# Side-chain replacements in a minibinder against a single-stranded DNA-binding protein

The target was a single-stranded DNA-binding protein from Nocardiaceae.

Target sequence: MAEAPDPDRENPAAYEVLSERDFALLVKDPDSAVGRKIVLFGVVTQFDAATGTRQFRADTGPIQLESAYAYNQNTAVEARDAALVADVVEDDVVKMYVEVGGSVSYDTQIGGRTTVPGVIVNMIEIVD

Starting minibinder sequence: SFYRELEELLAEVERALAEGGDLEEAFKRAAKRLRELAKYNPYILEQADKLEAKKGMSAEERMLAIRALARRILEEPLPPSEIISRAIEKLER

Computed backbone of the complex, before any changes:
């Protein structure tokens, strides 16, 4: 079984920091940005048995905000490896180096559907 | 219903934040509505208690916290959350 060759996956310098405008454009059509390496900041909003051992929801943005409550982009997140997020829990504030995975759609508790960006985390830091 | 009332609370909070008026008054109204919902939802009760225990929060940050709480619940997927795994499959192809 061969590992996928990506020498930049664990290189923070390969990840771009987006402006608010560029992030807004990306989240309008995440499928067009599949594979892009970007930096995201956010707060973990759900990480439990229903999401899984390496999948979680977070409210995210392209820049670090003073209040975790100000992040407002619901984002479906999966870690490349469960070990990366073994210590991550709901309410943690994080900086993530992610690859865009495209759009993720799901049915909500209120009975509608929502579509959000999906990302894969290659490196993550819990920030204070 | 519970979810309808939560949607109405979120809309009230978002309007108050966008208008930028006296957020102390807006917070008092929103907190009262949140406490009514907390009577029927233990997670909301726990989160409301944690919010009240925090010191030094401005009215604006308190309103943002109510917004965040409402959004978390309203945006929660129906179990199971298989759709998150599909994003990884797209990338790895």
């Amino acid at each position: 079984m061969a590992e996928a060759p990506d020498p930049d996956r664990e290189n923070p310098a390969a990840y771009e920091v987006l402006s608010e405008r560029d992030f807004a454009l990306l989240v309008k059509d995440p499928d067009s940005a599949v594979g892009r390496k970007i930096v995201l900041f956010g707060v973990v909003t759900q990480f439990d048995a229903a999401t899984g051992t390496r999948q979680f929801r977070a409210d995210t943005g392209p820049i670090q905000l003073e209040s975790a409550y100000a992040y407002n982009q619901n984002t479906a997140v999966e870690a490349r490896d469960a070990a990366l997020v073994a210590d991550v829990v709901e309410d943690d504030v994080v900086k993530m180096y992610v690859e865009v995975g495209g759009s993720v759609s799901y049915d909500t508790q209120i009975g509608g559907r929502t579509t959000v960006p999906g990302v894969i985390v290659n490196m993550i830091e819990i920030v204070d | 219903s519970f979810y309808r009332e939560l949607e109405e609370l979120l809309a009230e909070v978002e309007r108050a934040l966008a208008e930028g008026g006296d957020l102390e008054e807006a917070f008092k109204r929103a907190a009262k509505r949140l406490r009514e919902l907390a009577k029927y939802n233990p997670y909301i009760l726990e989160q409301a208690d944690k919010l009240e225990a925090k010191k030094g929060m401005s009215a604006e940050e308190r309103m943002l916290a109510i917004r965040a709480l409402a959004r978390r619940i309203l945006e929660e997927p129906l179990p199971p959350s298989e759709i998150i795994s599909r994003a990884i499959e797209k990338l790895e192809r």

All structures and binding outcomes described here were computed rather than measured.

## Round 1: K54S, R67Y, I83Y and I88N

Binder K54 hydrogen-bonded to target Y69, which R67 only grazed. In binder helix 5, I83 lay against target V104 and Y106, and I88 against target E78 and I120.

The predicted affinity class for this set was severely compromised, so the starting design remained the current lead. No reliable binding arrangement emerged. Exchanging the isoleucines for a bulkier and a more polar residue may have spoiled their fit, but no replacement was tested alone.

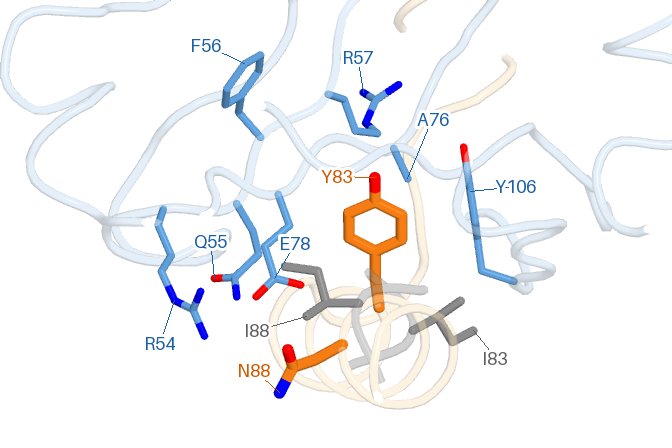
I83Y and I88N near target Q55, R57, E78 and Y106, with old side chains gray, new ones orange and target residues blue. Throughout, dashed lines are the polar contacts of just the one model drawn; the text goes by what most predictions agree on, which may be fewer bonds.

## Round 2: Y43K, E76R, L78D and K90R

Binder Y43 hydrogen-bonded to target E90, and binder K90 formed a salt bridge with target D31. The binder's loop residues E76 and L78 paired backbone to backbone with target Q109 and D107.

When these replacements were introduced, the modelled complex was about as tight as before, and they were not kept. Binder K43 had no lasting partner, R90 preserved the salt bridge, and R76 paired with target D48 while approaching the like-charged target R57. Both backbone pairings survived, probably because they required no particular side chain.

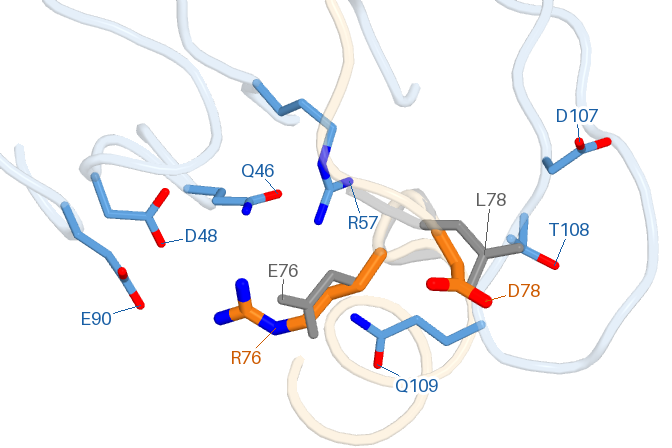
E76R and L78D near target D48, R57, D107 and Q109.

## Round 3: K54E, A65S, E76D and I84E

Binder K54 and A65 both touched target Y69, while E76 bonded to the backbone of target Q109 and I84 rested on target Q55.

This variant probably bound far less strongly, according to the prediction, and was discarded. It could not be placed reliably on the target. Added negative charge may have been unwelcome against an already acidic protein.

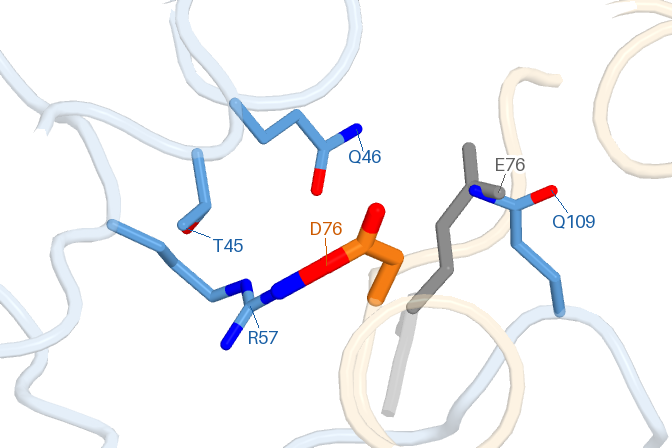
E76D near target T45, Q46, R57 and Q109.

## Round 4: Y3L, E61I, L64M and E75W

Binder Y3 lay against target Q109 and I110. In helix 4, E61 hydrogen-bonded to target S67, E61 and L64 touched target Y69, and E75 sat beside target N74 and D59.

The variant was predicted to bind much less avidly than the current lead and was dropped. Without a dependable model of the complex, crowding by the large tryptophan remained only one possible cause.

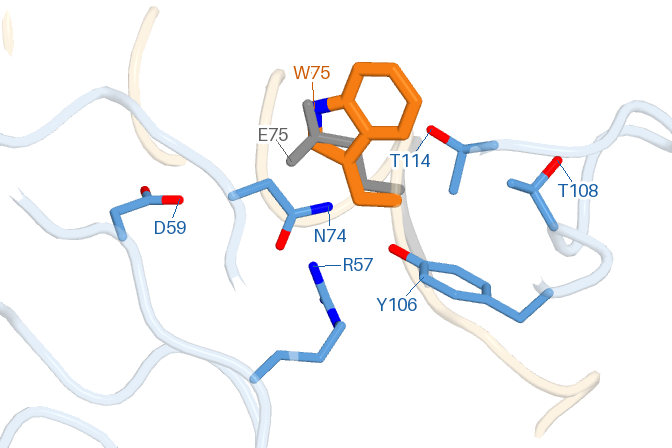
E75W near target D59, N74, Y106 and T114.

## Round 5: E61D, L74K, E75L and L91Y

Binder E61 contacted target S67 and Y69, and E75 contacted target N74. Binder L74 and L91 made nonpolar contacts with target I110 and I120, respectively.

The computed affinity class was sharply compromised, leaving the current lead in place. No convincing complex formed. A charged lysine would be a poor partner for target I110, although its effect could not be separated from the others.

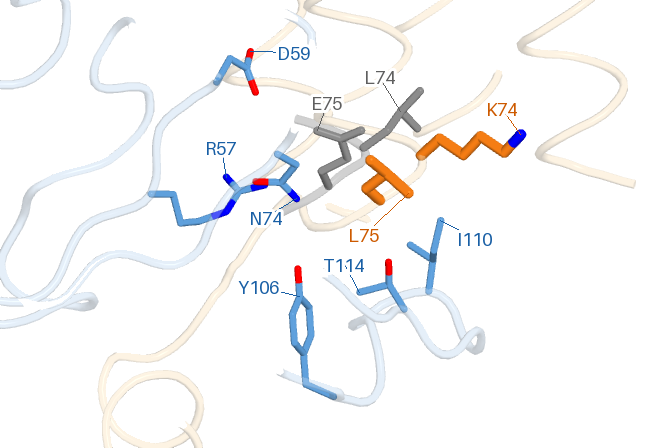
E75L and L74K near target N74, Y106 and I110.

## Round 6: Y3R, Y43R, L64E and R93Q

Binder Y3 touched target Q109 and I110, Y43 in helix 3 bonded to target E90, and L64 leaned on target Y69. The binder's terminal R93 had no regular partner.

With these replacements, the predicted complex was tighter, and the variant became the current lead. Binder R43 hydrogen-bonded to the backbone of target T45 and lay against target Q46, despite the nearby positive charge of target R57. Binder E64 took over from E61 in bonding to target S67, while R3 and Q93 made no persistent contact.

Elsewhere, binder F2, N41 and Q47 gained contacts with target I110, Q109 and T45, respectively. This wider network may have outweighed the lost bond between binder K54 and target Y69, but the gain belonged to the whole set.

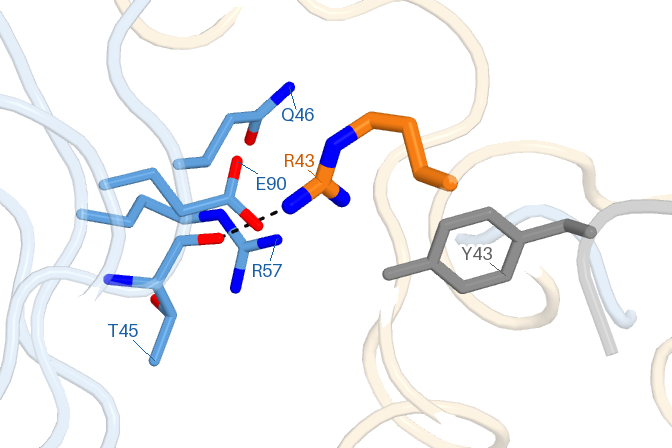
Y43R near target T45, Q46, R57 and E90, with the old binder superimposed on the new pose.

## Round 7: E12S and E76A

Binder E12, in helix 1, had no stable contact. Binder E76 now formed a salt bridge with target R57 besides its backbone bond to target Q109.

The prediction was that this variant probably bound far less strongly, and it was rejected. Binder A76 kept the backbone bond but lost the salt bridge, and binder Q47 and L51 lost contact with target T45 and Y69. Removing the long, charged side chain was a plausible cause, although round 2 had accommodated arginine here and E12S could not be excluded.

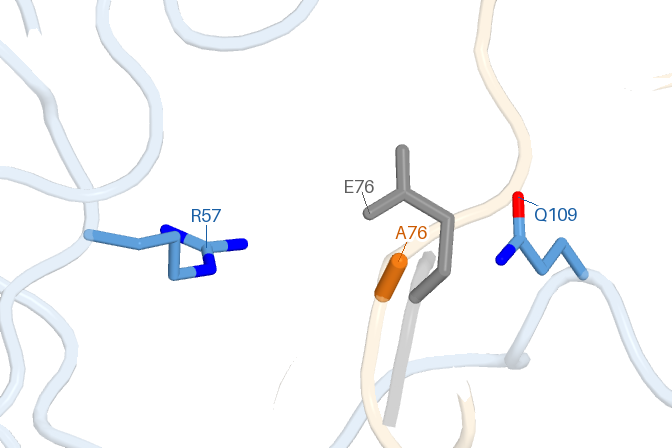
E76A near target R57 and Q109.

## Round 8: K50R and E76N

Both original binder residues formed salt bridges, K50 in helix 3 with target D91 and E76 with target R57.

This variant was expected to bind much less avidly than the current lead and was set aside. Its position on the target was uncertain. Arginine preserved a charge whereas asparagine removed one, making E76N the likelier, though unproven, cause.

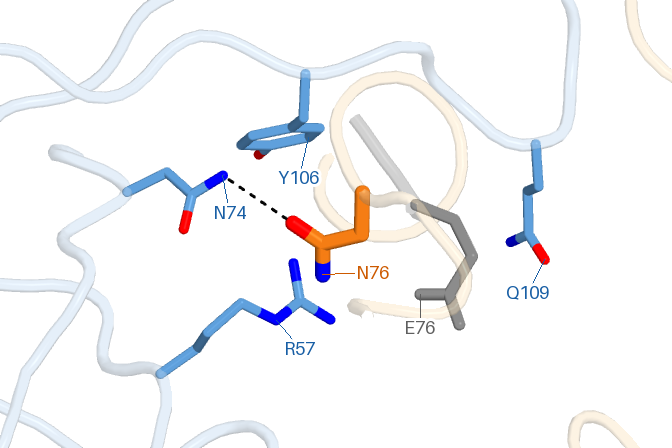
E76N near target R57, N74, Y106 and Q109.

## Round 9: R4E, I73F, P80S and S81D

Binder I73, in helix 4, only brushed target I110. R4 in helix 1 and the loop residues P80 and S81 had no consistent target contacts.

The predicted affinity class improved, making this variant the current lead. Binder E4 still had no partner, F73 skimmed target I110, and S80 and D81 lightly met target A50. Binder F2, R3 and Q47 gained contacts with target Q109, I110 and D91, respectively, while some other contacts lapsed. The new side chains' own contacts did not explain the gain, which may have been indirect.

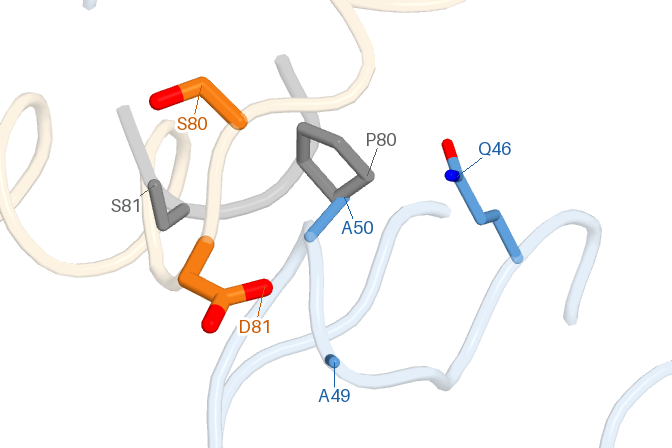
S81D and P80S near target Q46, A49 and A50.

## Round 10: R43K, Q47Y, D81T and E82F

Binder R43 bonded to target T45 and E90, and Q47 to target E90 and D91. In the binder loop, D81 grazed target A49 and A50, while E82 paired with their backbones.

When this set was introduced, the modelled complex was much weaker, and the current lead stood. The binder shifted: K43 retained only the salt bridge to target E90, Y47 and T81 disengaged, and F82 lay against target T51 without the backbone pairing. Losing hydrogen bonds in separate regions probably contributed.

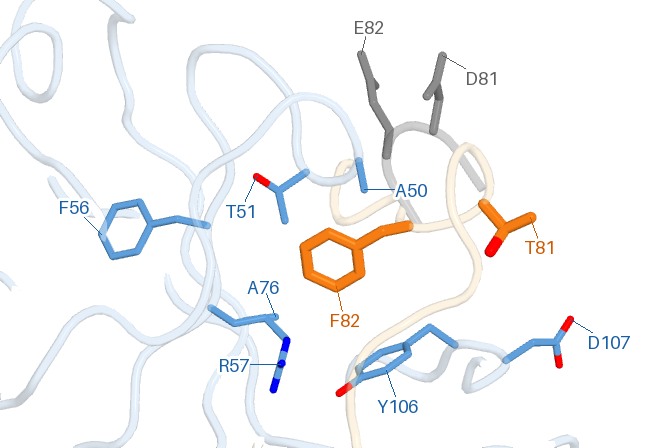
E82F and D81T near target A50, T51 and R57, with the old binder superimposed on the new pose.

## Round 11: F2L, E76K, D81S and L91A

Binder F2 rested on target Q109 and I110, and E76 contacted target Q46 and Q109. Binder D81 brushed target A49 and A50, and L91 covered target G101 and V104.

By the computation, this variant probably bound far less strongly, and it was not retained. Binder L2 touched only target I110, K76 kept its backbone bond, S81 lost contact, and A91 met target I120 instead. Hydrogen bonds from binder N41, R43 and Q47 also disappeared. Smaller nonpolar side chains and a thinner polar network could both have mattered.

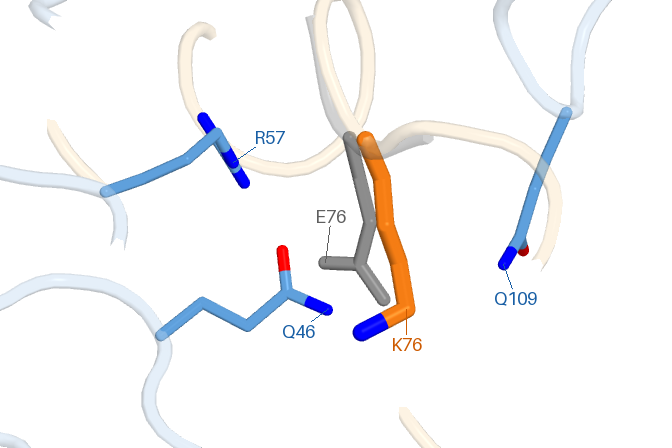
E76K near target Q46, R57 and Q109.

## Round 12: E75Q and L91M

Binder E75 hydrogen-bonded to target N74 and T114 and, through its backbone, to target Y106. Binder L91 lay over target G101 and V104.

The variant was predicted to bind more avidly than the current lead and replaced it. Binder Q75 preserved those hydrogen bonds, while the flexible M91 spread across target G101 through V104 and reached target G118. Binder R72 switched its salt bridge from target D91 to D59, and E76 regained target R57. Removing a negative charge near target D59 and extending the nonpolar contact were both plausible benefits, though neither was isolated.

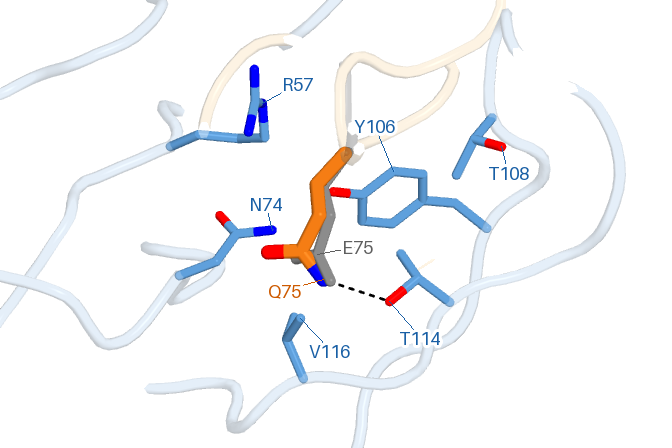
E75Q near target R57, N74, Y106 and T114.

## Round 13: K54T and A65V

Binder K54, in a loop, and A65, in helix 4, both lay against target Y69.

The predicted affinity class for the pair was heavily compromised, and neither replacement was kept. Binder V65 still touched the tyrosine, but T54 and L51 did not, and Q47 lost its bonds to target E90 and D91. The branched side chains may have disturbed the fit around the ring.

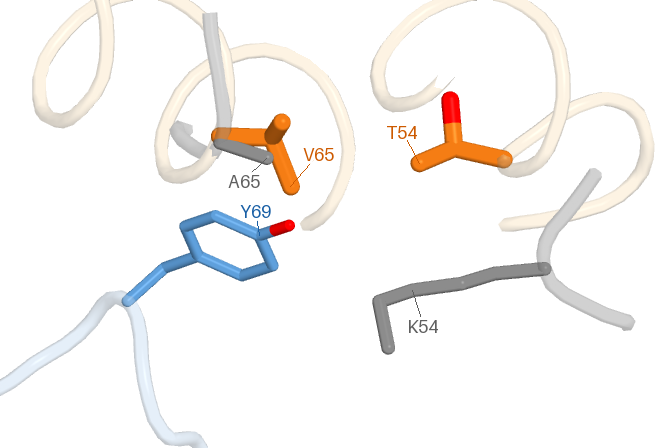
A65V and K54T near target Y69.

## Round 14: R43K, E76R, E82R and M91L

Binder R43 engaged target T45, Q46, D48 and E90, and E76 paired with target R57. Binder E82 bonded to the backbones of target A49 and A50, and M91 covered the target strand around G102.

With these replacements, the computed complex was far weaker, so the current lead was retained. Binder K43 held only target E90, R76 faced the like charge of target R57, R82 disengaged, and L91 touched just target G101 and I120. Because lysine 43 and arginine 76 had been tolerated in round 2, any harm from them probably depended on the surrounding design.

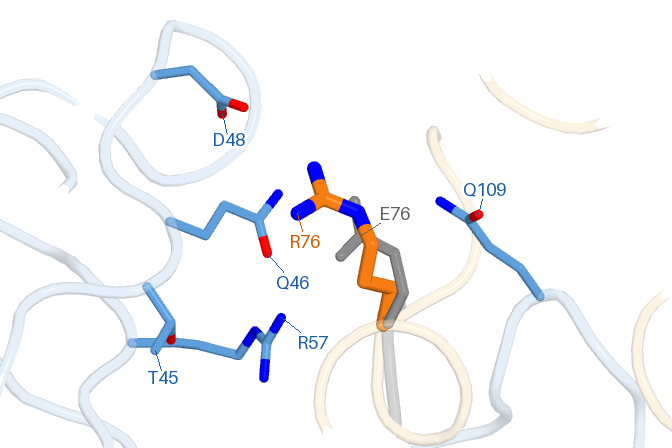
E76R near target Q46, D48, R57 and Q109.

## Round 15: A65E, I84M, I88L and E92D

Binder A65 touched target Y69. In helix 5, I84 lay against target T51, R57 and Y106, I88 against target Q55, A76, E78 and V104, and E92 near the like-charged target E78.

This variant, as modelled, probably bound much less strongly and was discarded. Binder E65 and D92 kept the same neighbours, M84 exchanged target R57 for A76, and L88 added target V77. These modest differences did not readily explain the decline, although binder R43 also lost its bonds to target T45 and D48.

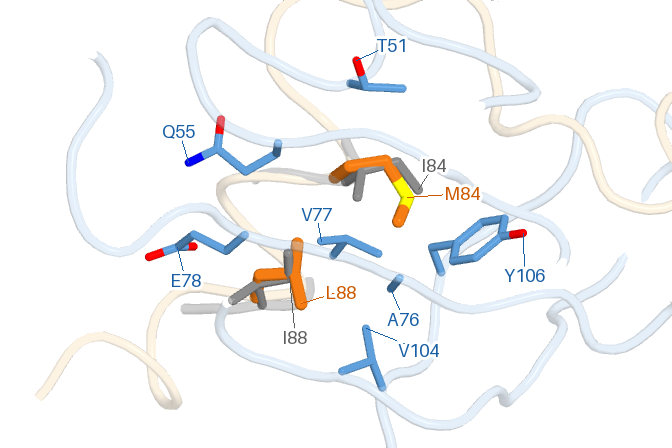
I84M and I88L near target T51, Q55, A76, V104 and Y106.

## Round 16: F2Y and L78I

Binder F2 rested on target Q109 and I110. Binder L78 touched target D107 and T108 and paired with the backbone of the former.

The variant was expected to bind about as well as the current lead and was not adopted. Binder Y2 kept the same partners, and I78 preserved the backbone bond while losing target T108. These conservative replacements apparently maintained what mattered at both positions.

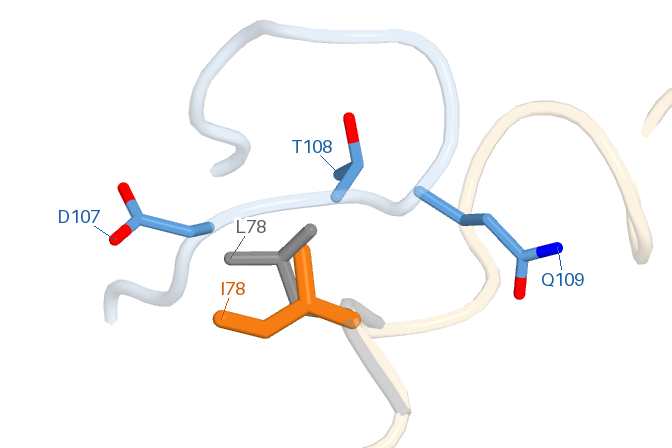
L78I near target D107, T108 and Q109.

## The final design

The best design was that of round 12, predicted to bind far better than the starting minibinder. It carried Y3R, R4E, Y43R, L64E, I73F, E75Q, P80S, S81D, L91M and R93Q.

Final sequence: SFREELEELLAEVERALAEGGDLEEAFKRAAKRLRELAKYNPRILEQADKLEAKKGMSAEERMEAIRALARRFLQEPLPSDEIISRAIEKMEQ

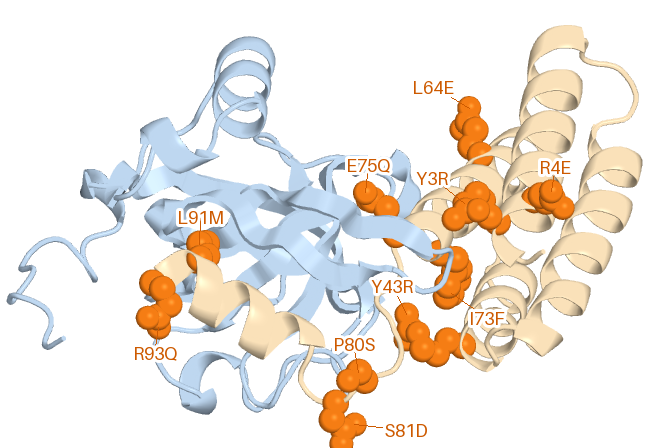
The final complex, with the target pale blue, the binder pale orange and side chains differing from the start as orange spheres.

## What the predictions favored

The predictions favored a binder whose backbone, at positions 76, 78 and 82 to 85, paired with target Q109, D107 and A49 to T51. Long polar side chains surrounded these bonds: binder R43 reached target T45, D48 and E90, binder Q47 and K50 met target D91, neutral Q75 bonded to target N74 and T114, and E76 paired with target R57.

The favored nonpolar contacts were an aromatic residue at binder position 2 against target I110, isoleucines at 84 and 88 against target Y106 and V104, and methionine at 91 over the target's glycine-rich strand. Binder L51, K54, M57 and a small A65 helped enclose target Y69.

Changes to avoid included shortening binder E76, enlarging A65, and disrupting the hydrogen bonds of positions 43, 47 and 82. Because every round combined replacements, these predicted preferences were firmer for groups of residues than for any single position.